The target was a response regulatory domain-containing protein from Lentisphaera, and the sequence used may cover only one of its domains.

Target sequence: MSLYKSTFPAILLIESDPQMSEFFSRMISNCGYEVLTISSEDEFSSLNEDEIGIIHACIINELQDYDEFFKTYEYAFRSHNIKKAPIILITSGDEDLEPSVVSKTFHISRKVNFNFSELTEKIHDAILL

The starting design was a 67-residue helical minibinder.

Starting binder sequence: MTLEEFFKKVLKEAVKSGDKDNLLKNLLISMVKNPEQLDEFLDAVGDPKKVKKLDKIYQKVVKEVLQ

Structure prediction before any mutation:
């Protein structure tokens, strides 16, 4: 997929596992959205203004350092005068997330209370913001 | 095989192999490897009524395999 030829909103997917990345990419595409996929937080720093500008939401399936990434994420949008795309965080449910992280993201647990409809609803909600 | 039967098969095997903390991951990866089930799943998640039925099926099967 070429980001420079797309006219549809893109979902940024951060997923290091190739099989999980394929699943989420297929699911998001099936919902009607284009997908920009990166395998790590480090790759986010390589995105240019045009790529940042098409991101309408970000889906993250696990991070090592939420505070550091959220600062980098917020700065990337602000530095280009672009509205920050909301983040949908998929977690194991065991993380002690800081209140500032919880208030800034949409959360979905991978545990027994996981709902597929919740993920699709949060994607739709995030894009409408 | 139905999505419910597929969910049961995959999740029972994950529990049997000691990986009950990763039930969702096991299921999603297994669907990637099984195009017929993945296609049926993707068709369902594109429909608000069908995706809620998938939620019920998933919750039911998880409850059953963890008993």
């Amino acid at each position: 997929m070429s980001l420079y030829k797309s006219t549809f909103p893109a979902i940024l997917l951060i997923e290091s596992d190739p099989q999980m990345s394929e699943f989420f990419s297929r699911m998001i595409s099936n919902c009607g959205y284009e997908v920009l996929t990166i395998s790590s937080e480090d790759e986010f720093s390589s995105l240019n203004e045009d790529e940042i500008g098409i991101i309408h939401a970000c889906i993250i399936n696990e991070l090592q350092d939420y505070d550091e990434f959220f600062k980098t994420y917020e700065y990337a949008f602000r530095s280009h005068n672009i509205k920050k795309a909301p983040i949908i965080l998929i977690t194991s449910g065991d993380e002690d997330l800081e209140p500032s992280v919880v208030s800034k993201t949409f959360h979905i647990s991978r545990k027994v209370n996981f709902n597929f409809s919740e993920l699709t609803e949060k994607i739709h909600d995030a894009i409408l913001l | 095989m139905t999505l419910e039967e597929f969910f049961k098969k995959v999740l029972k095997e994950a529990v049997k192999s000691g990986d009950k903390d990763n039930l969702l991951k096991n299921l999603l990866i297994s669907m990637v490897k099984n195009p017929e089930q993945l296609d049926e799943f993707l068709d369902a998640v594109g429909d608000p009524k069908k995706v809620k039925k998938l939620d019920k099926i998933y919750q039911k099967v998880v409850k059953e395999v963890l008993q």

The site comprised a helical stretch of the target around M20, F23, R26 and M27, together with a loop that leads into another helix at F116 and S117. Binder helices 2 and 3 lay mainly against the first stretch, and helix 4 against the second. All structures and binding effects described here were predicted, and none was measured. Each candidate carried binder substitutions made on the best design up to that point, called the reference.

## Candidate 1: L38F and D55M

With L38F in helix 3 and D55M in helix 4, predicted affinity was essentially unchanged. F38 kept the leucine's contact with target F23 and also reached R26. M55 lay against target N115 and F116 but gave up the aspartate's hydrogen bonds to S117 and the backbone of F116 and S117. A gain in packing may have offset the polar loss. The starting design remained the reference.

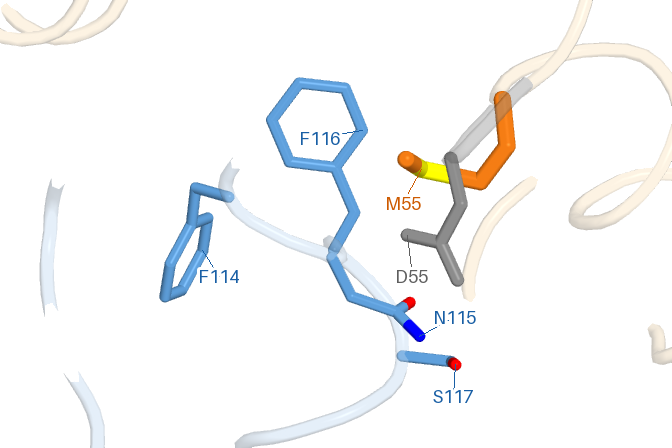
D55M beside target F114, N115, F116 and S117, with the old side chain in gray, the new one in orange and target residues in blue. In every panel, a dashed line is a polar contact in that particular model; a bond that most other predictions lack is treated as absent in the text.

## Candidate 2: L42R

The helix 3 substitution L42R was predicted to bind far more weakly and was discarded. The leucine had rested against target R26, M27 and N30, with a backbone hydrogen bond to N30. The arginine variant could not be placed reliably on the target. A positive charge beside target R26, in place of a nonpolar side chain, was a plausible cause.

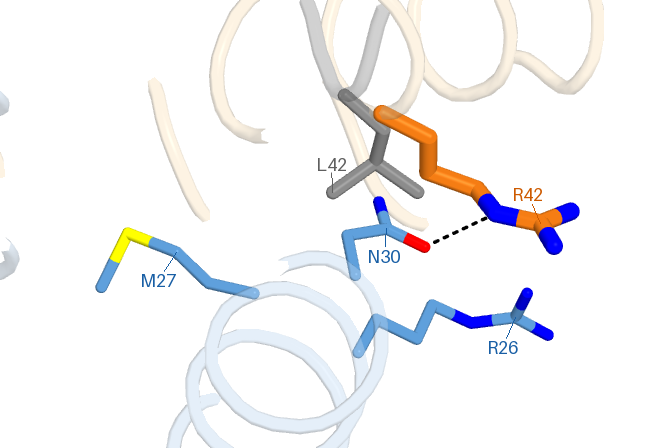
L42R with target R26, M27 and N30.

## Candidate 3: F41W and L42A

F41W and L42A, neighbors in helix 3, together came out far behind in the prediction. W41 touched target F23 and F116, as the phenylalanine had. A42 kept the backbone hydrogen bond to target N30 but lost the leucine's packing, and binder K25 lost its salt bridge to target D17. Either the larger ring or the shortened side chain could have been responsible, and neither was kept.

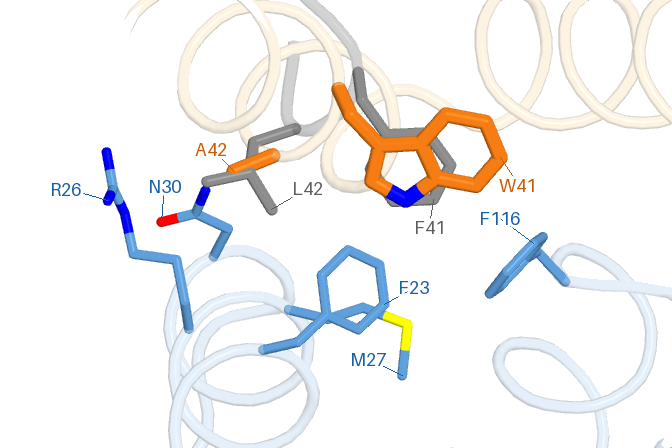
F41W and L42A among target F23, R26, M27, N30 and F116.

## Candidate 4: L38M

Predicted affinity increased with L38M in helix 3. The leucine had touched only target F23, whereas the methionine also reached R26. Its longer, flexible side chain probably suited a surface formed by an aromatic ring and the nonpolar stem of an arginine. Nearby, contact with target M27 passed from binder L42 to F41 and V45. This candidate became the reference.

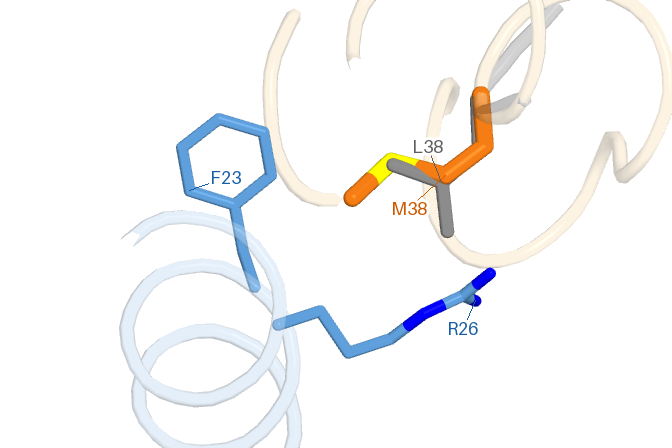
L38M next to target F23 and R26.

## Candidate 5: D55W

D55W in helix 4 caused a large decrease in predicted affinity and was rejected. The tryptophan lay against target F114, abandoning the aspartate's contact with N115 and its hydrogen bonds to F116 and S117. Candidate 1 had lost those bonds without a net penalty, albeit with a second substitution, so the bulk of the rigid ring may have added to the cost here.

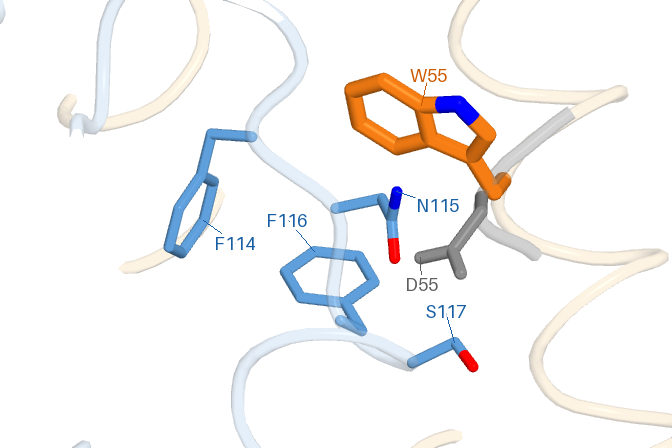
D55W alongside target F114, N115, F116 and S117.

## Candidate 6: K25R

K25R in helix 2 came out level with the reference in the prediction. Like the lysine, the arginine formed a salt bridge with target D17 and touched M20, and it added some packing against D17. Either positive side chain appeared adequate, and the lysine stayed.

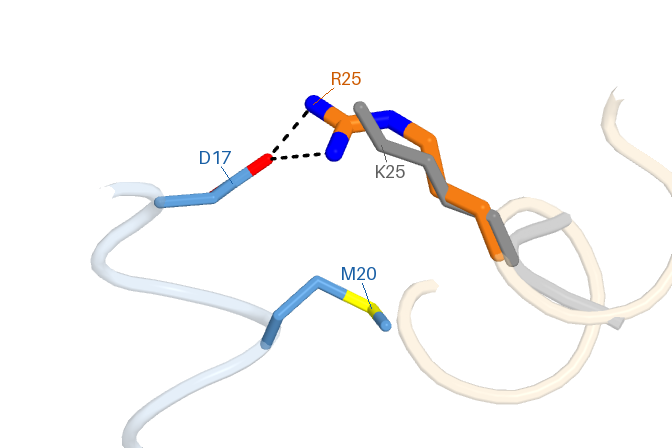
K25R with target D17 and M20.

## Candidate 7: F41I and D55E

The candidate combining F41I in helix 3 with D55E in helix 4 was predicted to bind much more weakly. F41 had spanned target F23, M27 and F116, but the smaller isoleucine reached only F23. E55 hydrogen-bonded to target N115 and the F116 backbone while losing the bonds to S117. Both parts of the site were thus disturbed, and the effects could not be separated. The pair was dropped.

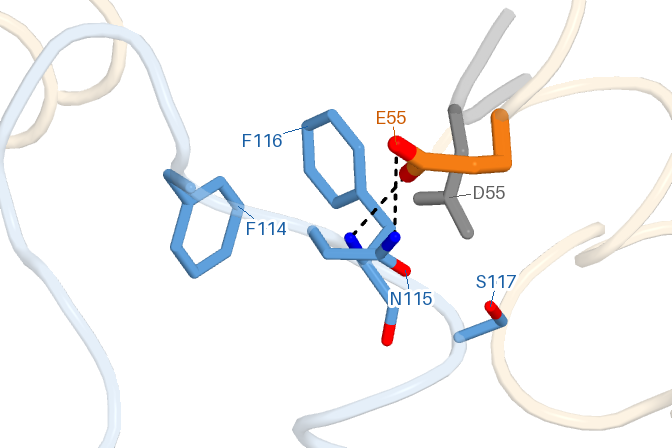
D55E beside target F114, N115, F116 and S117.

## Candidate 8: Q59R

Q59R in helix 4 made no appreciable difference to predicted affinity. The glutamine had hydrogen-bonded to the backbone of target V112 and F114. The arginine instead lay along N113, bonding to its backbone and to N115. One set of polar contacts with the loop seemed as useful as the other, and the reference stood.

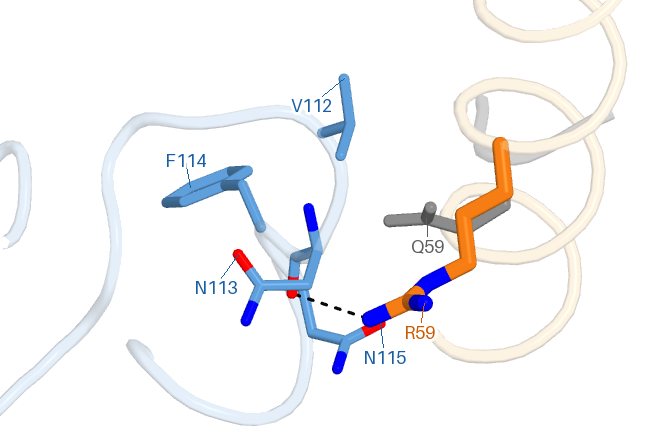
Q59R near target V112, N113, F114 and N115.

## Candidate 9: V51L

With V51L in helix 4, the binder was predicted to bind about as tightly as before. The leucine preserved the valine's contacts with target F116 and S117 and extended to T120, while binder Q59 lost its hydrogen bond to the target V112 backbone. The extra reach brought no net benefit, and the substitution was not adopted.

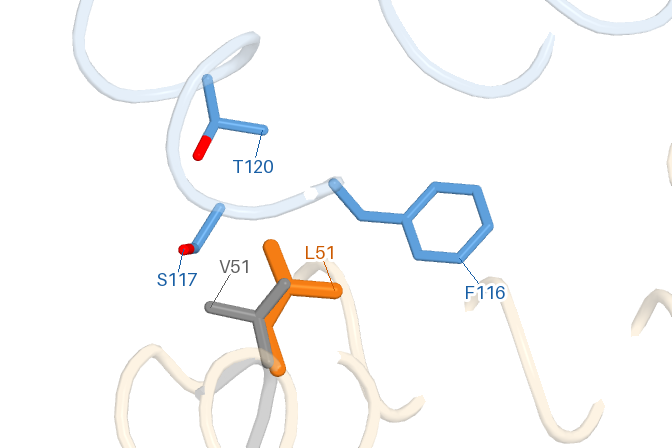
V51L with target F116, S117 and T120.

## Candidate 10: V51I

V51I, at the same helix 4 position, left predicted affinity about where it was. The isoleucine touched target F116 and S117 just as the valine had, and binder F7 gained contact with F116. The position appeared to accept several aliphatic side chains. The reference kept its valine.

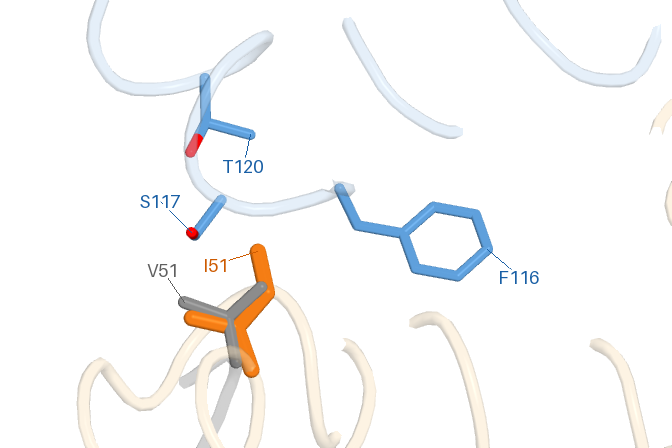
V51I with target F116, S117 and T120.

## Candidate 11: L28G and V51I

L28G in helix 2, together with V51I in helix 4, came out ahead in the prediction. L28 had contacted target M20, F23, F24 and F116, whereas the glycine only grazed M20 and F23. I51 met target F116 and S117 and now also T120.

Because V51I alone had been neutral, the gain pointed to L28G, by itself or in combination with the isoleucine. Lost contacts do not readily explain a gain, but removing the side chain may have relieved crowding against the target's aromatic rings. Both substitutions entered the new reference.

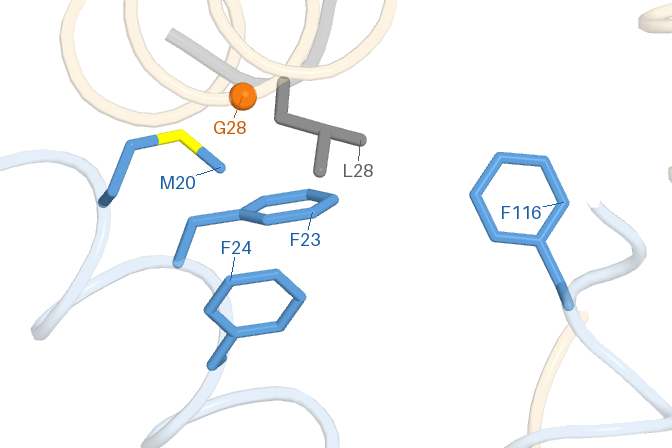
L28G facing target M20, F23, F24 and F116.

## Candidate 12: E13K

The charge reversal E13K in helix 1 was neutral in the prediction. Neither the glutamate nor the lysine made a persistent contact with the target, which probably explained the indifference to charge. It was not carried forward.

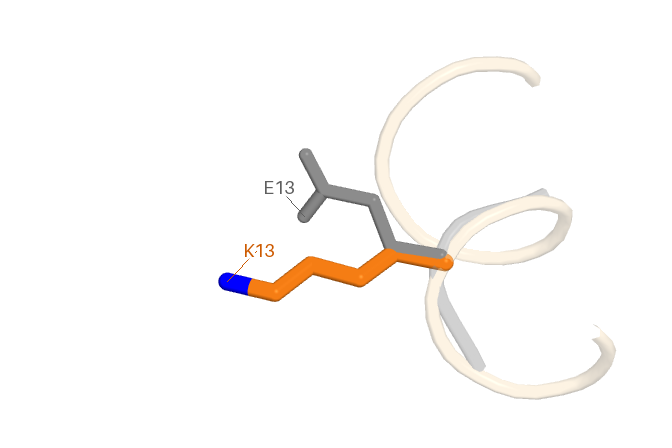
E13K, with no target residue close enough to be drawn.

## Candidate 13: G28Y and M38L

Predicted affinity fell sharply with G28Y in helix 2 and M38L in helix 3. The tyrosine filled the space left by the glycine, contacting target M20, F23, F24 and F116. L38 kept target F23 but lost R26, and the salt bridge from binder K52 to target E121 disappeared. Renewed crowding at position 28 was plausible, but M38L also undid an earlier gain, so the loss could not be assigned to the tyrosine alone. Both were rejected.

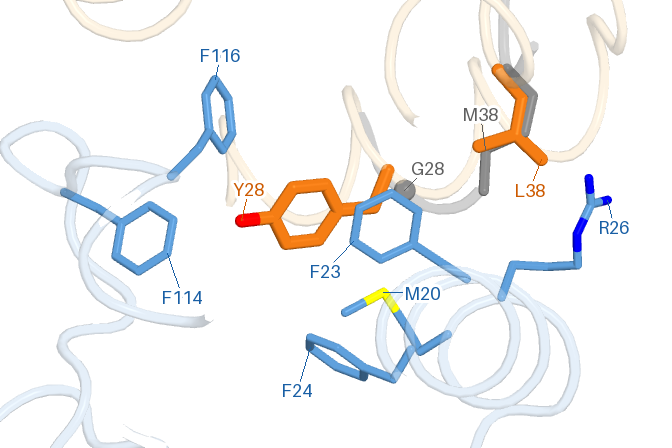
G28Y and M38L among target M20, F23, F24, R26, F114 and F116.

## Candidate 14: F41P and L42A

F41P with L42A, both in helix 3, was predicted to bind far more weakly. The proline had no lasting hold on the target, giving up the phenylalanine's contacts with F23, M27 and F116, and the alanine only brushed target R26 and N30. Binder L24, M31 and M38 also lost contacts. The pair removed much nonpolar surface, and proline may also have distorted the helix. The reference was retained.

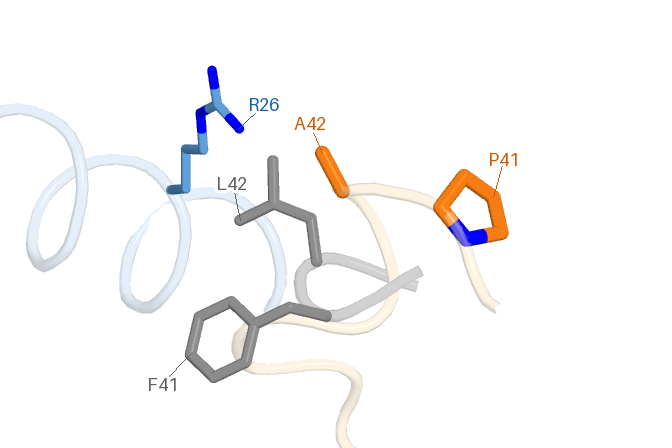
F41P and L42A near target R26, with the old binder superimposed on the new pose.

## Candidate 15: Q59Y

Q59Y in helix 4 came out roughly even in the prediction and was not kept. In this reference the glutamine hydrogen-bonded to target N115, and the tyrosine exchanged that bond for contact with V112. As with Q59R, the position seemed to depend on no particular interaction with the loop.

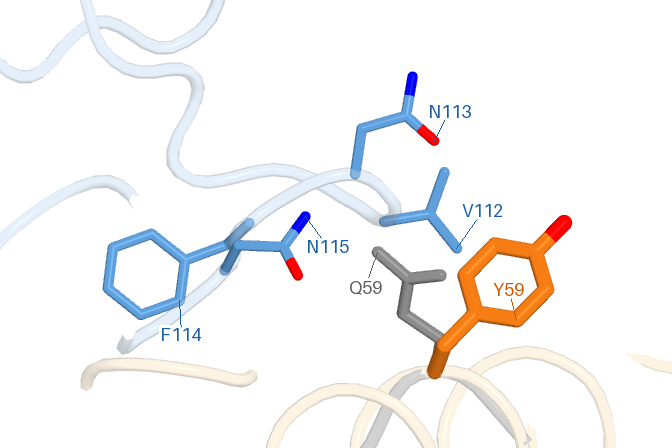
Q59Y beside target V112, N113, F114 and N115.

## Candidate 16: V32A and L54Q

Predicted affinity held steady with V32A in helix 2 and L54Q in helix 4. The alanine touched target Q19 in place of the valine's partners E22 and F23, and the glutamine preserved the leucine's contact with target F116. Binder F7 and L27 gained contact with target F116, while binder K25 lost its salt bridge to D17. These shifts may have balanced out, and the reference was unchanged.

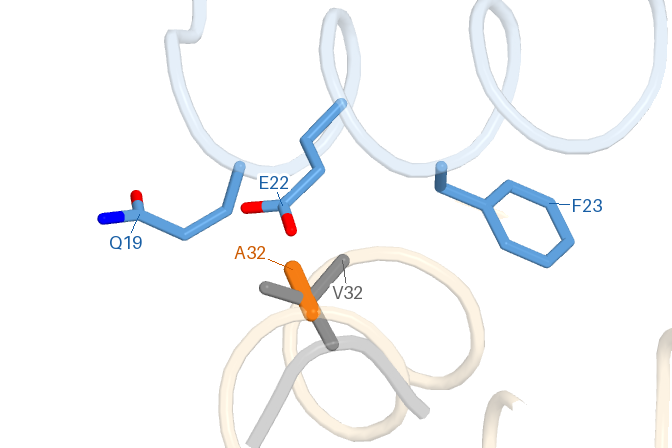
V32A with target Q19, E22 and F23.

## Candidate 17: S17K and M31L

The binder carrying S17K in helix 1 and M31L in helix 2 was predicted to bind more tightly. Position 17 had no sustained target contact before or after, and L31 lay against target F23 as the methionine had. The contacts therefore did not explain the gain, and neither substitution was tested alone. Both passed into the new reference.

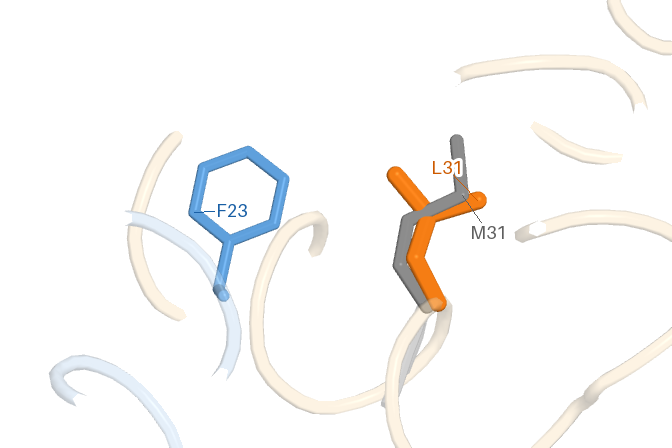
M31L against target F23.

## Candidate 18: M38D and I51H

M38D in helix 3 and I51H in helix 4 together came out far behind in the prediction. The aspartate lost the methionine's contacts with target F23 and R26, forming no salt bridge despite the nearby arginine. The histidine still touched target S117 and T120 and hydrogen-bonded to T120, but lost F116. Each substitution withdrew a nonpolar side chain from a target phenylalanine, so either could have contributed. Neither was kept.

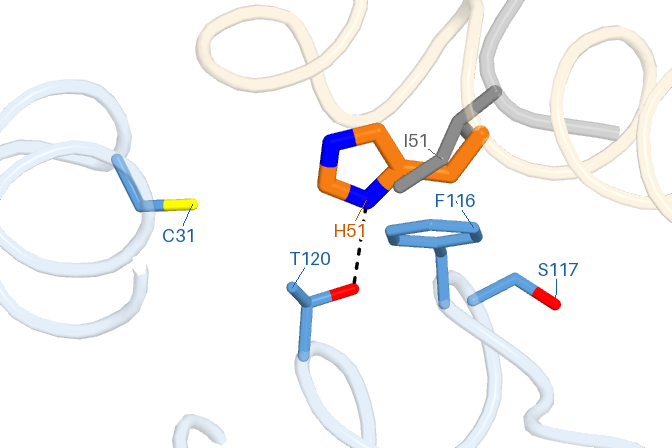
I51H near target C31, F116, S117 and T120.

## The final design and the target's preferences

The best design overall was candidate 17, which differed from the start by S17K, L28G, M31L, L38M and V51I. It was predicted to bind far more tightly than the starting design, and its interface was modelled with confidence.

Final binder sequence: MTLEEFFKKVLKEAVKKGDKDNLLKNLGISLVKNPEQMDEFLDAVGDPKKIKKLDKIYQKVVKEVLQ

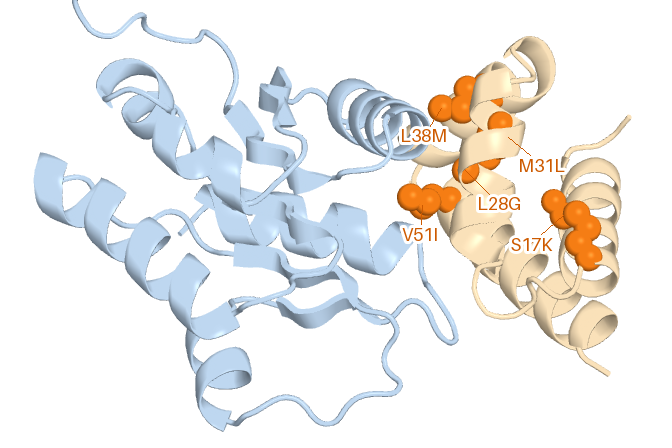
The final complex, with the target in pale blue, the binder in pale orange and the side chains that differ from the start as orange spheres.

The predictions favored a nonpolar surface built around target F23 and F116. Binder L31, V32 and M38 met F23, binder L24, I51, L54 and Y58 met F116, and binder F41 bridged the two. Methionine was preferred to leucine at binder position 38, and valine, leucine and isoleucine all served at 51. Phenylalanine at 41 and leucine at 42 were best left in place, since every candidate that altered either fell far behind in the prediction, although only L42R was tested alone. At 28, glycine was favored in the combinations tried, even though larger residues made more contacts.

Polar interactions bordered this surface. Binder K25, D39 and K52 formed salt bridges with target D17, R26 and E121, respectively, and binder D55 hydrogen-bonded to the target at F116 and S117. Arginine served equally well at binder position 25, and position 59 accepted quite different side chains. The predictions argued against arginine at 42 and tryptophan at 55. Less directly, from paired substitutions, they also discouraged a bulky ring at 28, shorter side chains at 41 and 42, and charged or polar residues at 38 and 51.